A glutamate in one of the target's loops anchored this site, offering both its backbone and its side chain for hydrogen bonds. Beside it ran strands on which isoleucines mingled with charged residues. The target was a PaaI family thioesterase from Bacteroidales, and the binder was a 113-residue nanobody.

Target sequence: MEEKEHIHYDQFAKNSGIKLVEAKNGEAIAKMEIRNMHLNGLNLVHGGALFTLADFTLGAAVNSLGGAHVTMSASIHYVKSAKEGTLIGISKQVSAGRTIATYDVEIRLEATNDLIAIVRGNSFKKS

Starting nanobody: QVQLQESGGGLVQPGGSLRLSCAASGTLSDRYSLGWYRQAPGKERELVASIFGEDEISYAESVEGRFTISRDNVKNTLYLQMNSLKPEDTAMYYCRDYQSSSWGQGTQVTVSS

Predicted starting complex, target first:
């Protein structure tokens, strides 16, 4: 699948330790094991690491519909801190038009299912 | 929406076995990611076992070697085989579909002598 080839070349996600679990029918799940590189100065998961996982998950979800999409806008709300374990990004399609799609992405800690962050983003279809 | 219903809980002695089942109203052949969680009275809910995609299985350390997660796509059912049960395994057990964020109603497992 062409979208899997694009994800294969995503060096930022690769170097962040993000793994795509599945991307199908406009939805996706991705995982990221928390490592020292993800921590901020308080030894908590960096907000940028959380956003990276969410943006990767959103992109995988929307690109599974075909075509090439980019994130046009996104906002993140940090709900709870995390410091260890595995984070799961779970997409939730809100709407998908011809050109613009809107997604929520939940970031949850696998062990507790705690909601760590939520992102709402809009994608734009380039082609 | 996916509807989930657990069964197979009950009262068992330490060292005993139970098999939990989770029937799904949607299709599991789409390889959605699924898990078993449990919650003991006064404690937070915790992961027991998960299966992501086709073959990425994880267990909580407290149950590794004793519990086995599996699924049957023909029967559209997720299973948890629980062997060598201990009193600390006493909890309400819940099935979870990560994609839909659905939970079952739970099935009680009680391990007591």
């Amino acid at each position: 699948m062409e979208e899997k080839e694009h994800i294969h070349y995503d060096q930022f996600a690769k170097n962040s330790g993000i793994k795509l679990v599945e991307a199908k029918n406009g939805e996706a799940i991705a995982k990221m094991e928390i490592r020292n590189m993800h921590l901020n100065g308080l030894n908590l998961v960096h907000g940028g690491a959380l956003f990276t996982l969410a943006d990767f998950t959103l992109g995988a979800a929307v690109n599974s519909l075909g075509g090439a999409h980019v994130t046009m806008s996104a906002s993140i709300h940090y709900v709870k801190s995390a410091k260890e374990g595995t984070l799961i990004g779970i997409s939730k399609q809100v709407s998908a038009g011809r050109t613009i799609a809107t997604y929520d992405v939940e970031i949850r800690l696998e062990a507790t299912n705690d909601l760590i962050a939520i992102v709402r983003g809009n994608s734009f279809k380039k082609s | 929406q996916v509807q989930l219903q657990e069964s197979g809980g009950g009262l068992v002695q330490p060292g005993g076995s139970l098999r939990l089942s989770c029937a799904a109203s949607g299709t599991l052949s789409d390889r959605y990611s699924l898990g078993w969680y449990r919650q003991a009275p006064g404690k937070e809910r915790e992961l027991v076992a998960s299966i992501f995609g086709e073959d990425e299985i994880s267990y909580a350390e407290s149950v590794e070697g004793r519990f086995t997660i599996s699924r049957d796509n023909v029967k559209n059912t997720l299973y948890l085989q629980m062997n060598s049960l201990k009193p600390e395994d006493t909890a309400m057990y819940y099935c979870r579909d990560y994609q839909s964020s659905s939970w079952g109603q739970g099935t009680q497992v009680t391990v007591s002598s």

Every interface was modelled and every binding effect predicted from those models, with nothing measured. Residues are numbered sequentially along each chain, not by an antibody scheme. Each candidate made one swap in the incumbent, the best design so far.

## Candidate 1: Tyr98 to Met

The binder's Tyr98, in CDR3, grazed the target's Ile29, Ile88, Ile90, Lys92 and Glu110. Predicted binding after the swap to Met was far weaker. No reliable pose emerged, suggesting that a flexible chain could not replace the ring, however light its contacts.

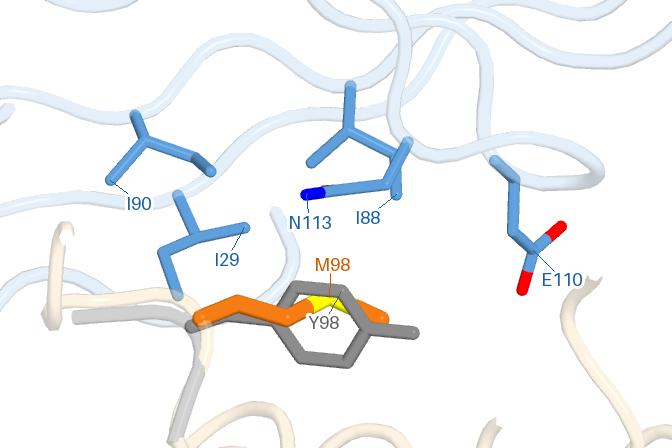
Tyr98 to Met laid onto the earlier pose, with the old side chain gray, the new one orange, and target Ile29, Ile88, Ile90, Glu110 and Asn113 blue. Only one of the repeated predictions is pictured each time, with dashes for its possible hydrogen bonds; the discussion ignores those that don't recur across predictions.

## Candidate 2: Phe52 to Val

In CDR2, Phe52 rested against the target's Val21, Ile29, Lys31 and Ile88. The Val swap sharply reduced computed binding. The complex could not be placed with confidence, probably because valine was too small to cover this largely hydrophobic patch.

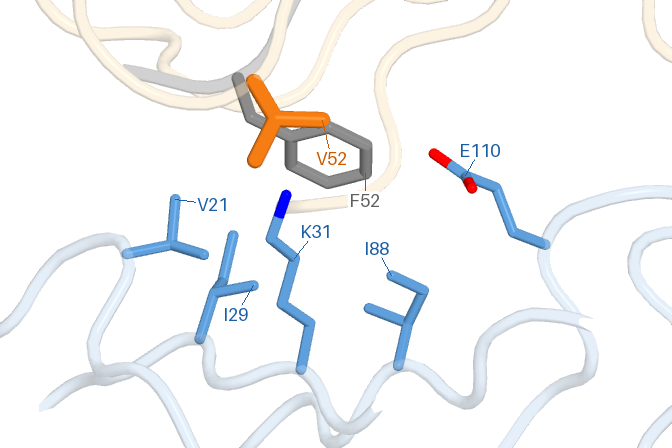
Phe52 to Val, with target Val21, Ile29, Lys31 and Ile88.

## Candidate 3: Ser101 to Ile

Ser101 in CDR3 hydrogen-bonded to the target's Lys92. With Ile in place, the binder was predicted to fall far short of the incumbent. Its pose became uncertain, plausibly because a greasy group had replaced a hydroxyl beside a charge.

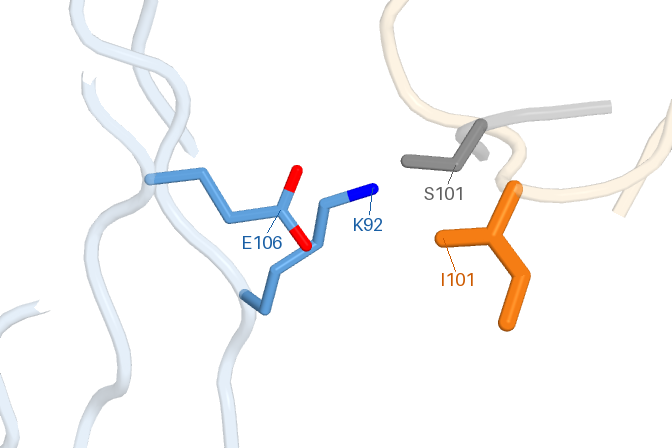
Ser101 to Ile laid onto the earlier pose, with target Lys92 and Glu106.

## Candidate 4: Tyr32 to Arg

Tyr32 in CDR1 brushed the target's Glu22. With Arg there, predicted affinity increased, and this candidate became the incumbent. Arginine also only brushed Glu22, so the contacts did not explain the gain, though longer-range charge attraction may have helped.

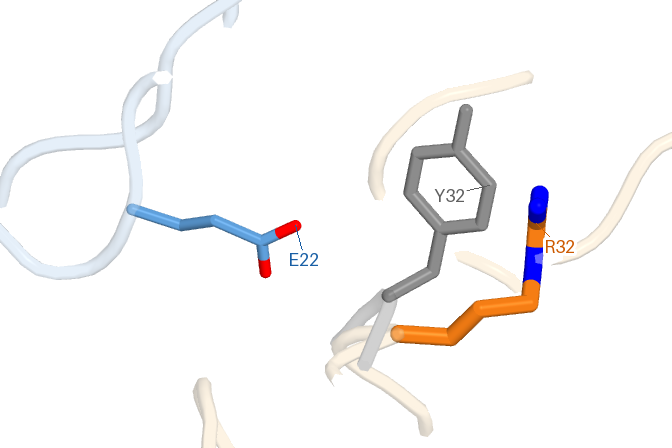
Tyr32 to Arg, with target Glu22.

## Candidate 5: Ser100 to Arg

Ser100 in CDR3 lay just within reach of the target's Lys92. The Arg variant was expected to bind more weakly than the incumbent. Arginine found no lasting partner. Elsewhere, the binder's Arg96 gained packing against target Asn113, while its Gln99 lost packing against target Glu27. A positive charge near Lys92 may have unsettled the loop.

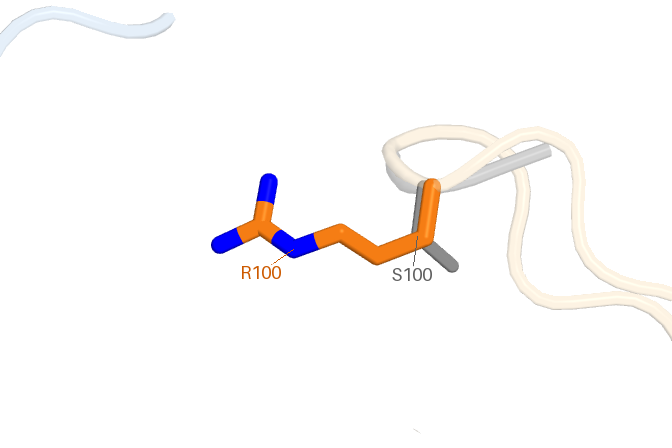
Ser100 to Arg, with no target residue close enough to draw.

## Candidate 6: Glu56 to Gly

Glu56 in CDR2 formed salt bridges with the target's Lys19 and Lys31. The Gly swap left a much weaker predicted binder, with no dependable pose. Losing the acid was the likely cause, perhaps compounded by a looser backbone.

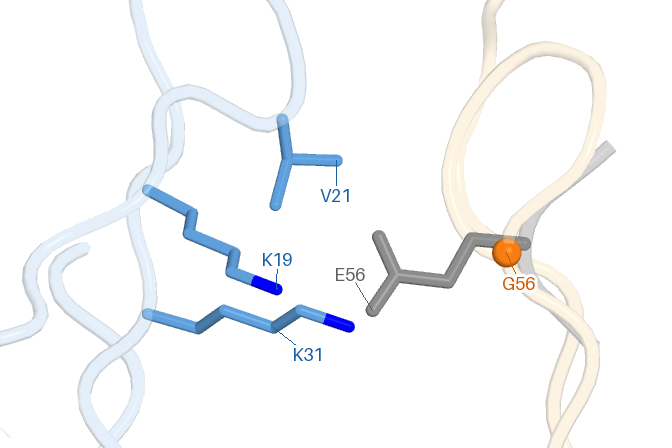
Glu56 to Gly, with target Lys19, Val21 and Lys31.

## Candidate 7: Phe52 to Ile

The binder's Phe52 still covered the target's Val21, Ile29, Lys31 and Ile88. Modelled binding after the swap to Ile was far weaker, and no convincing arrangement appeared. Together with the valine result, this suggested that the patch needed a broad, flat ring as well as hydrophobicity.

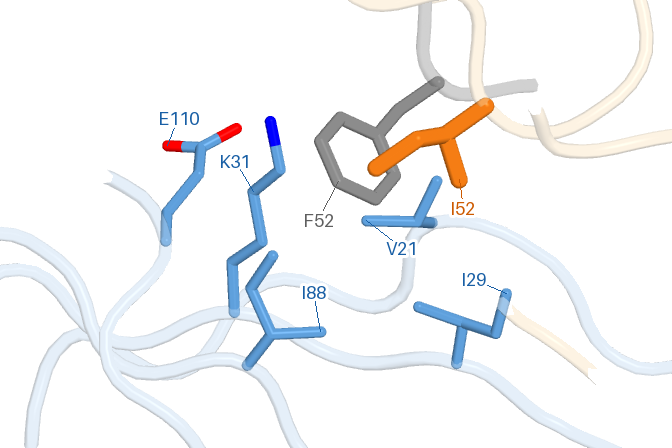
Phe52 to Ile, with target Val21, Ile29, Lys31 and Ile88.

## Candidate 8: Gln99 to Glu

Gln99 in CDR3 leaned on the target's Glu27 and hydrogen-bonded to the backbone of its Ser91. The Glu swap greatly reduced predicted binding and left the pose unresolved. Glutamate has nearly the same shape, so the likely faults were repulsion from Glu27 and loss of the amide's hydrogen-bond donor.

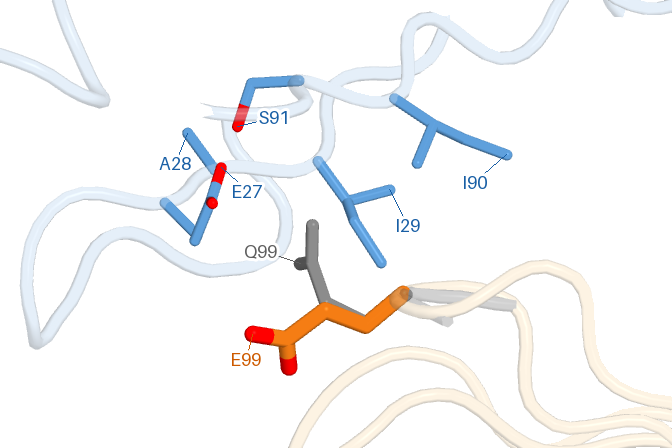
Gln99 to Glu laid onto the earlier pose, with target Glu27, Ile29, Ile90 and Ser91.

## Candidate 9: Ser58 to Ala

Ser58 in CDR2 lightly touched the target's Lys31 and Glu110. With Ala in place, the binder was computed to underperform the incumbent badly. It had no trustworthy pose. Such faint contacts hardly explained the loss, though the hydroxyl may have suited its charged surroundings.

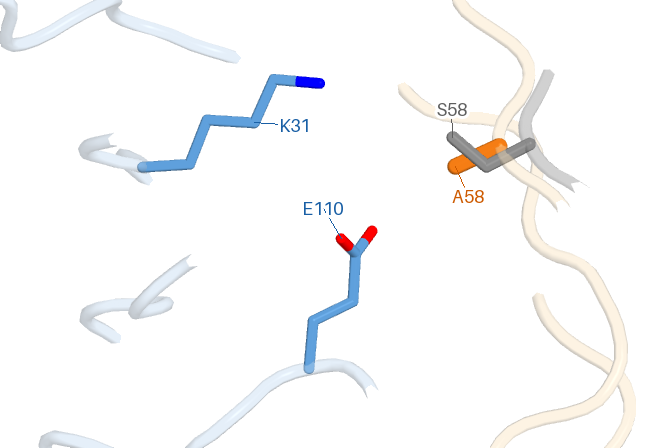
Ser58 to Ala, with target Lys31 and Glu110.

## Candidate 10: Glu56 to Asp

The binder's Glu56 paired with the target's Lys19 and Lys31. With Asp there, predicted affinity rose, and the swap was carried forward. The salt bridges persisted, and framework Tyr37 gained packing against target Asn113. The shorter acid may have let the binder sit more snugly.

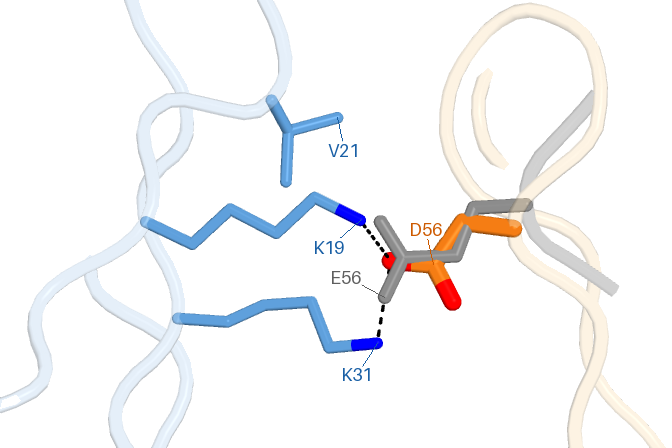
Glu56 to Asp, with target Lys19, Val21 and Lys31.

## Candidate 11: Ser58 to Thr

The binder's Ser58 still skimmed the target's Lys31 and Glu110. The Thr variant was expected to bind more strongly and became the incumbent. The contacts were unchanged, leaving the reason open. Threonine kept the hydroxyl that alanine lacked, and its branch may have steadied the local backbone.

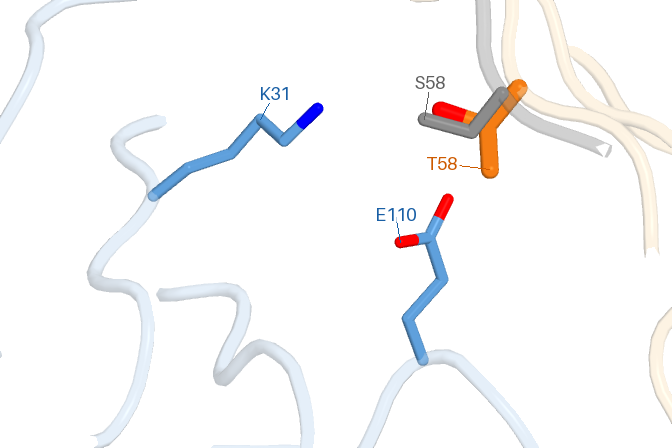
Ser58 to Thr, with target Lys31 and Glu110.

## Candidate 12: Arg96 to Pro

Arg96 in CDR3 hydrogen-bonded to the target's Asn113 but sat near the like charge of its Arg108. The Pro swap made for a far weaker binder in the prediction. Proline scarcely reached Asn113, and the pose shifted. The binder's Tyr37 gained packing against target Thr112, and its Tyr98 a backbone hydrogen bond to Arg108. However, its Phe52 no longer pressed on target Lys31, and its Ser101 lost the bond to target Lys92. Proline's short reach and constrained backbone probably outweighed any relief from repulsion.

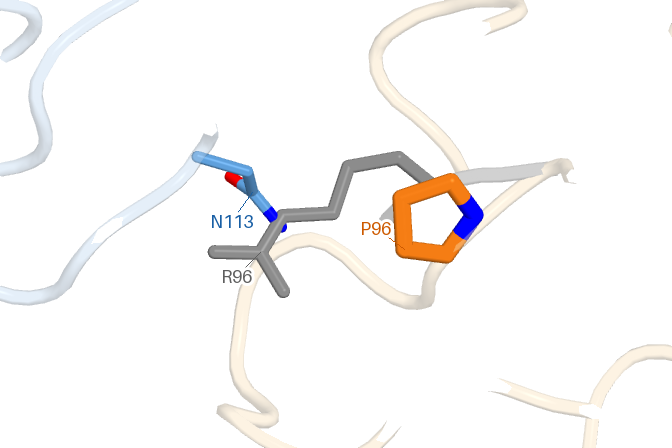
Arg96 to Pro, with the old binder laid onto the new pose and target Asn113 drawn.

## Candidate 13: Arg32 to Lys

Arg32 in CDR1 now lay near another positive charge, the target's Lys24. Predicted binding after the swap to Lys was about the same, so Arg stayed. Lysine made glancing contact with target Glu22, and either basic side chain apparently served.

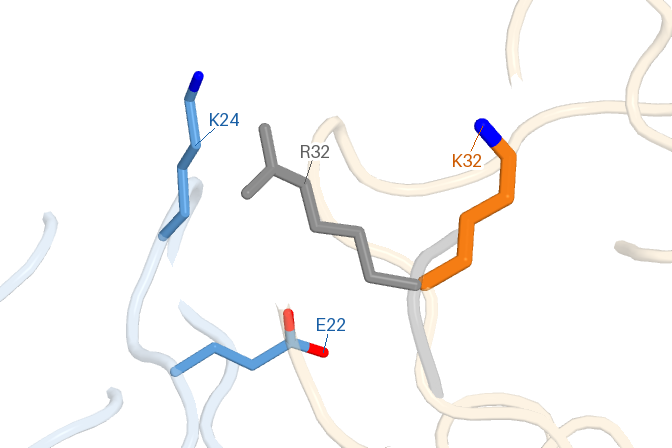
Arg32 to Lys, with target Glu22 and Lys24.

## Candidate 14: Tyr98 to Trp

The binder's Tyr98 now grazed the target's Ile29, Ile90, Glu110 and Asn113. The Trp swap reduced computed binding, even though the larger ring packed against target Ile88, Ile90, Arg108, Glu110 and Asn113. Those contacts did not explain the decline. Given the larger loss with methionine, a ring of tyrosine's size seemed to fit best.

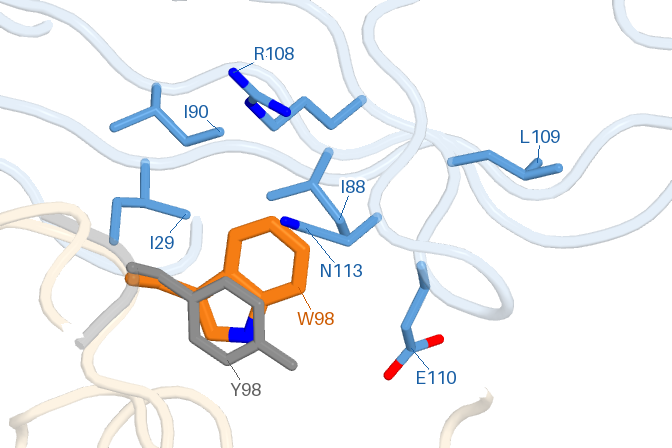
Tyr98 to Trp, with target Ile88, Ile90, Arg108, Glu110 and Asn113.

## Candidate 15: Asp30 to Tyr

Asp30 in CDR1 rested on the target's Lys24. With Tyr in place, the binder roughly matched the incumbent in predicted strength, and Asp was retained. Tyrosine lay against the same lysine, suggesting that a negative charge was dispensable here.

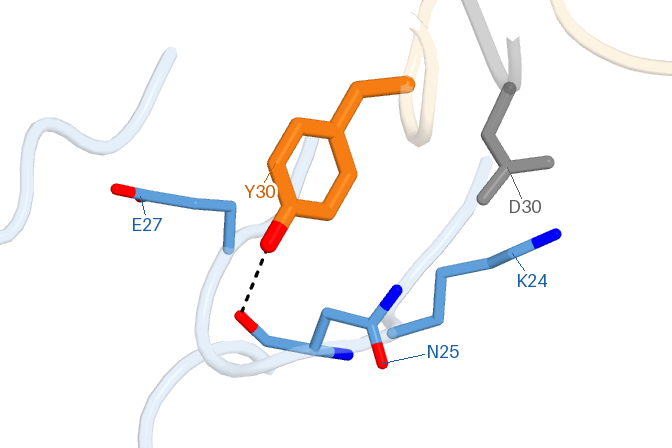
Asp30 to Tyr, with target Lys24, Asn25 and Glu27.

## Candidate 16: Arg96 to Trp

The binder's Arg96 still hydrogen-bonded to target Asn113 while facing target Arg108. With Trp there, modelled affinity increased, and the swap was kept. Tryptophan packed against both residues, and framework Tyr37 gained packing against target Thr112. Like proline, it removed the repulsion, but it probably also filled the space and offered arginine a favorable aromatic face.

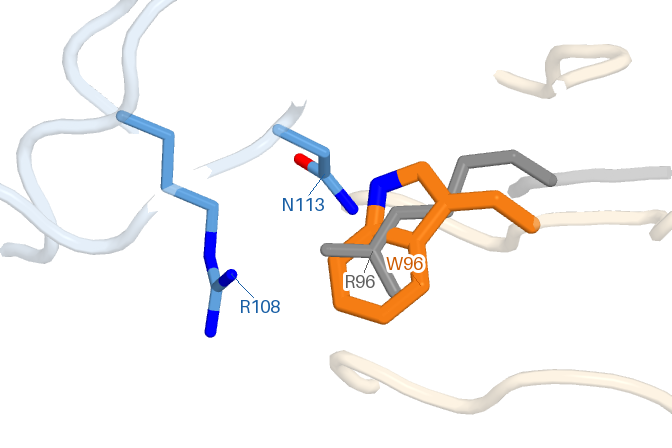
Arg96 to Trp, with target Arg108 and Asn113.

## The resulting design

Candidate 16 was the best overall, carrying Tyr32 to Arg, Glu56 to Asp, Ser58 to Thr and Arg96 to Trp. It was predicted to bind far better than the start, through a confidently modelled interface.

Final nanobody: QVQLQESGGGLVQPGGSLRLSCAASGTLSDRRSLGWYRQAPGKERELVASIFGEDDITYAESVEGRFTISRDNVKNTLYLQMNSLKPEDTAMYYCWDYQSSSWGQGTQVTVSS

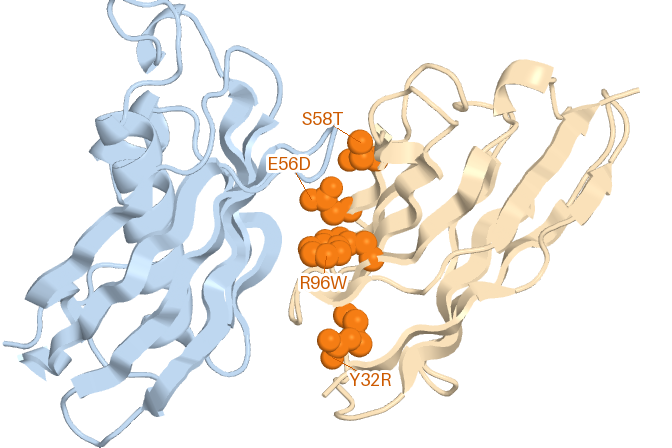
The final complex, with the target pale blue, the binder pale orange, and side chains that differ from the start as orange spheres.

The predictions favored aromatic side chains matched to their spaces: Phe52 over the target's patch of Val21, Ile29 and Ile88, Tyr98 against its Ile90, and Trp96 against its Arg108 and Asn113. Around these, they favored a short acid at binder position 56 for target Lys31, a neutral amide at 99 for target Glu27, and a small hydroxyl at 101 for target Lys92 and Glu106. Threonine did best at binder position 58 and a basic residue at 32, while 30 accepted Asp or Tyr. The framework's Tyr37, Arg45, Leu47 and Trp103 held the target loop from Glu110 to Asp114, though no swap tested them.

On the binder, the predictions argued against aliphatic replacements at 52 or 98, a larger ring at 98, losing the acid at 56 or the hydroxyls at 58 and 101, proline at 96, and charges at 99 or 100 that matched those of their target neighbors.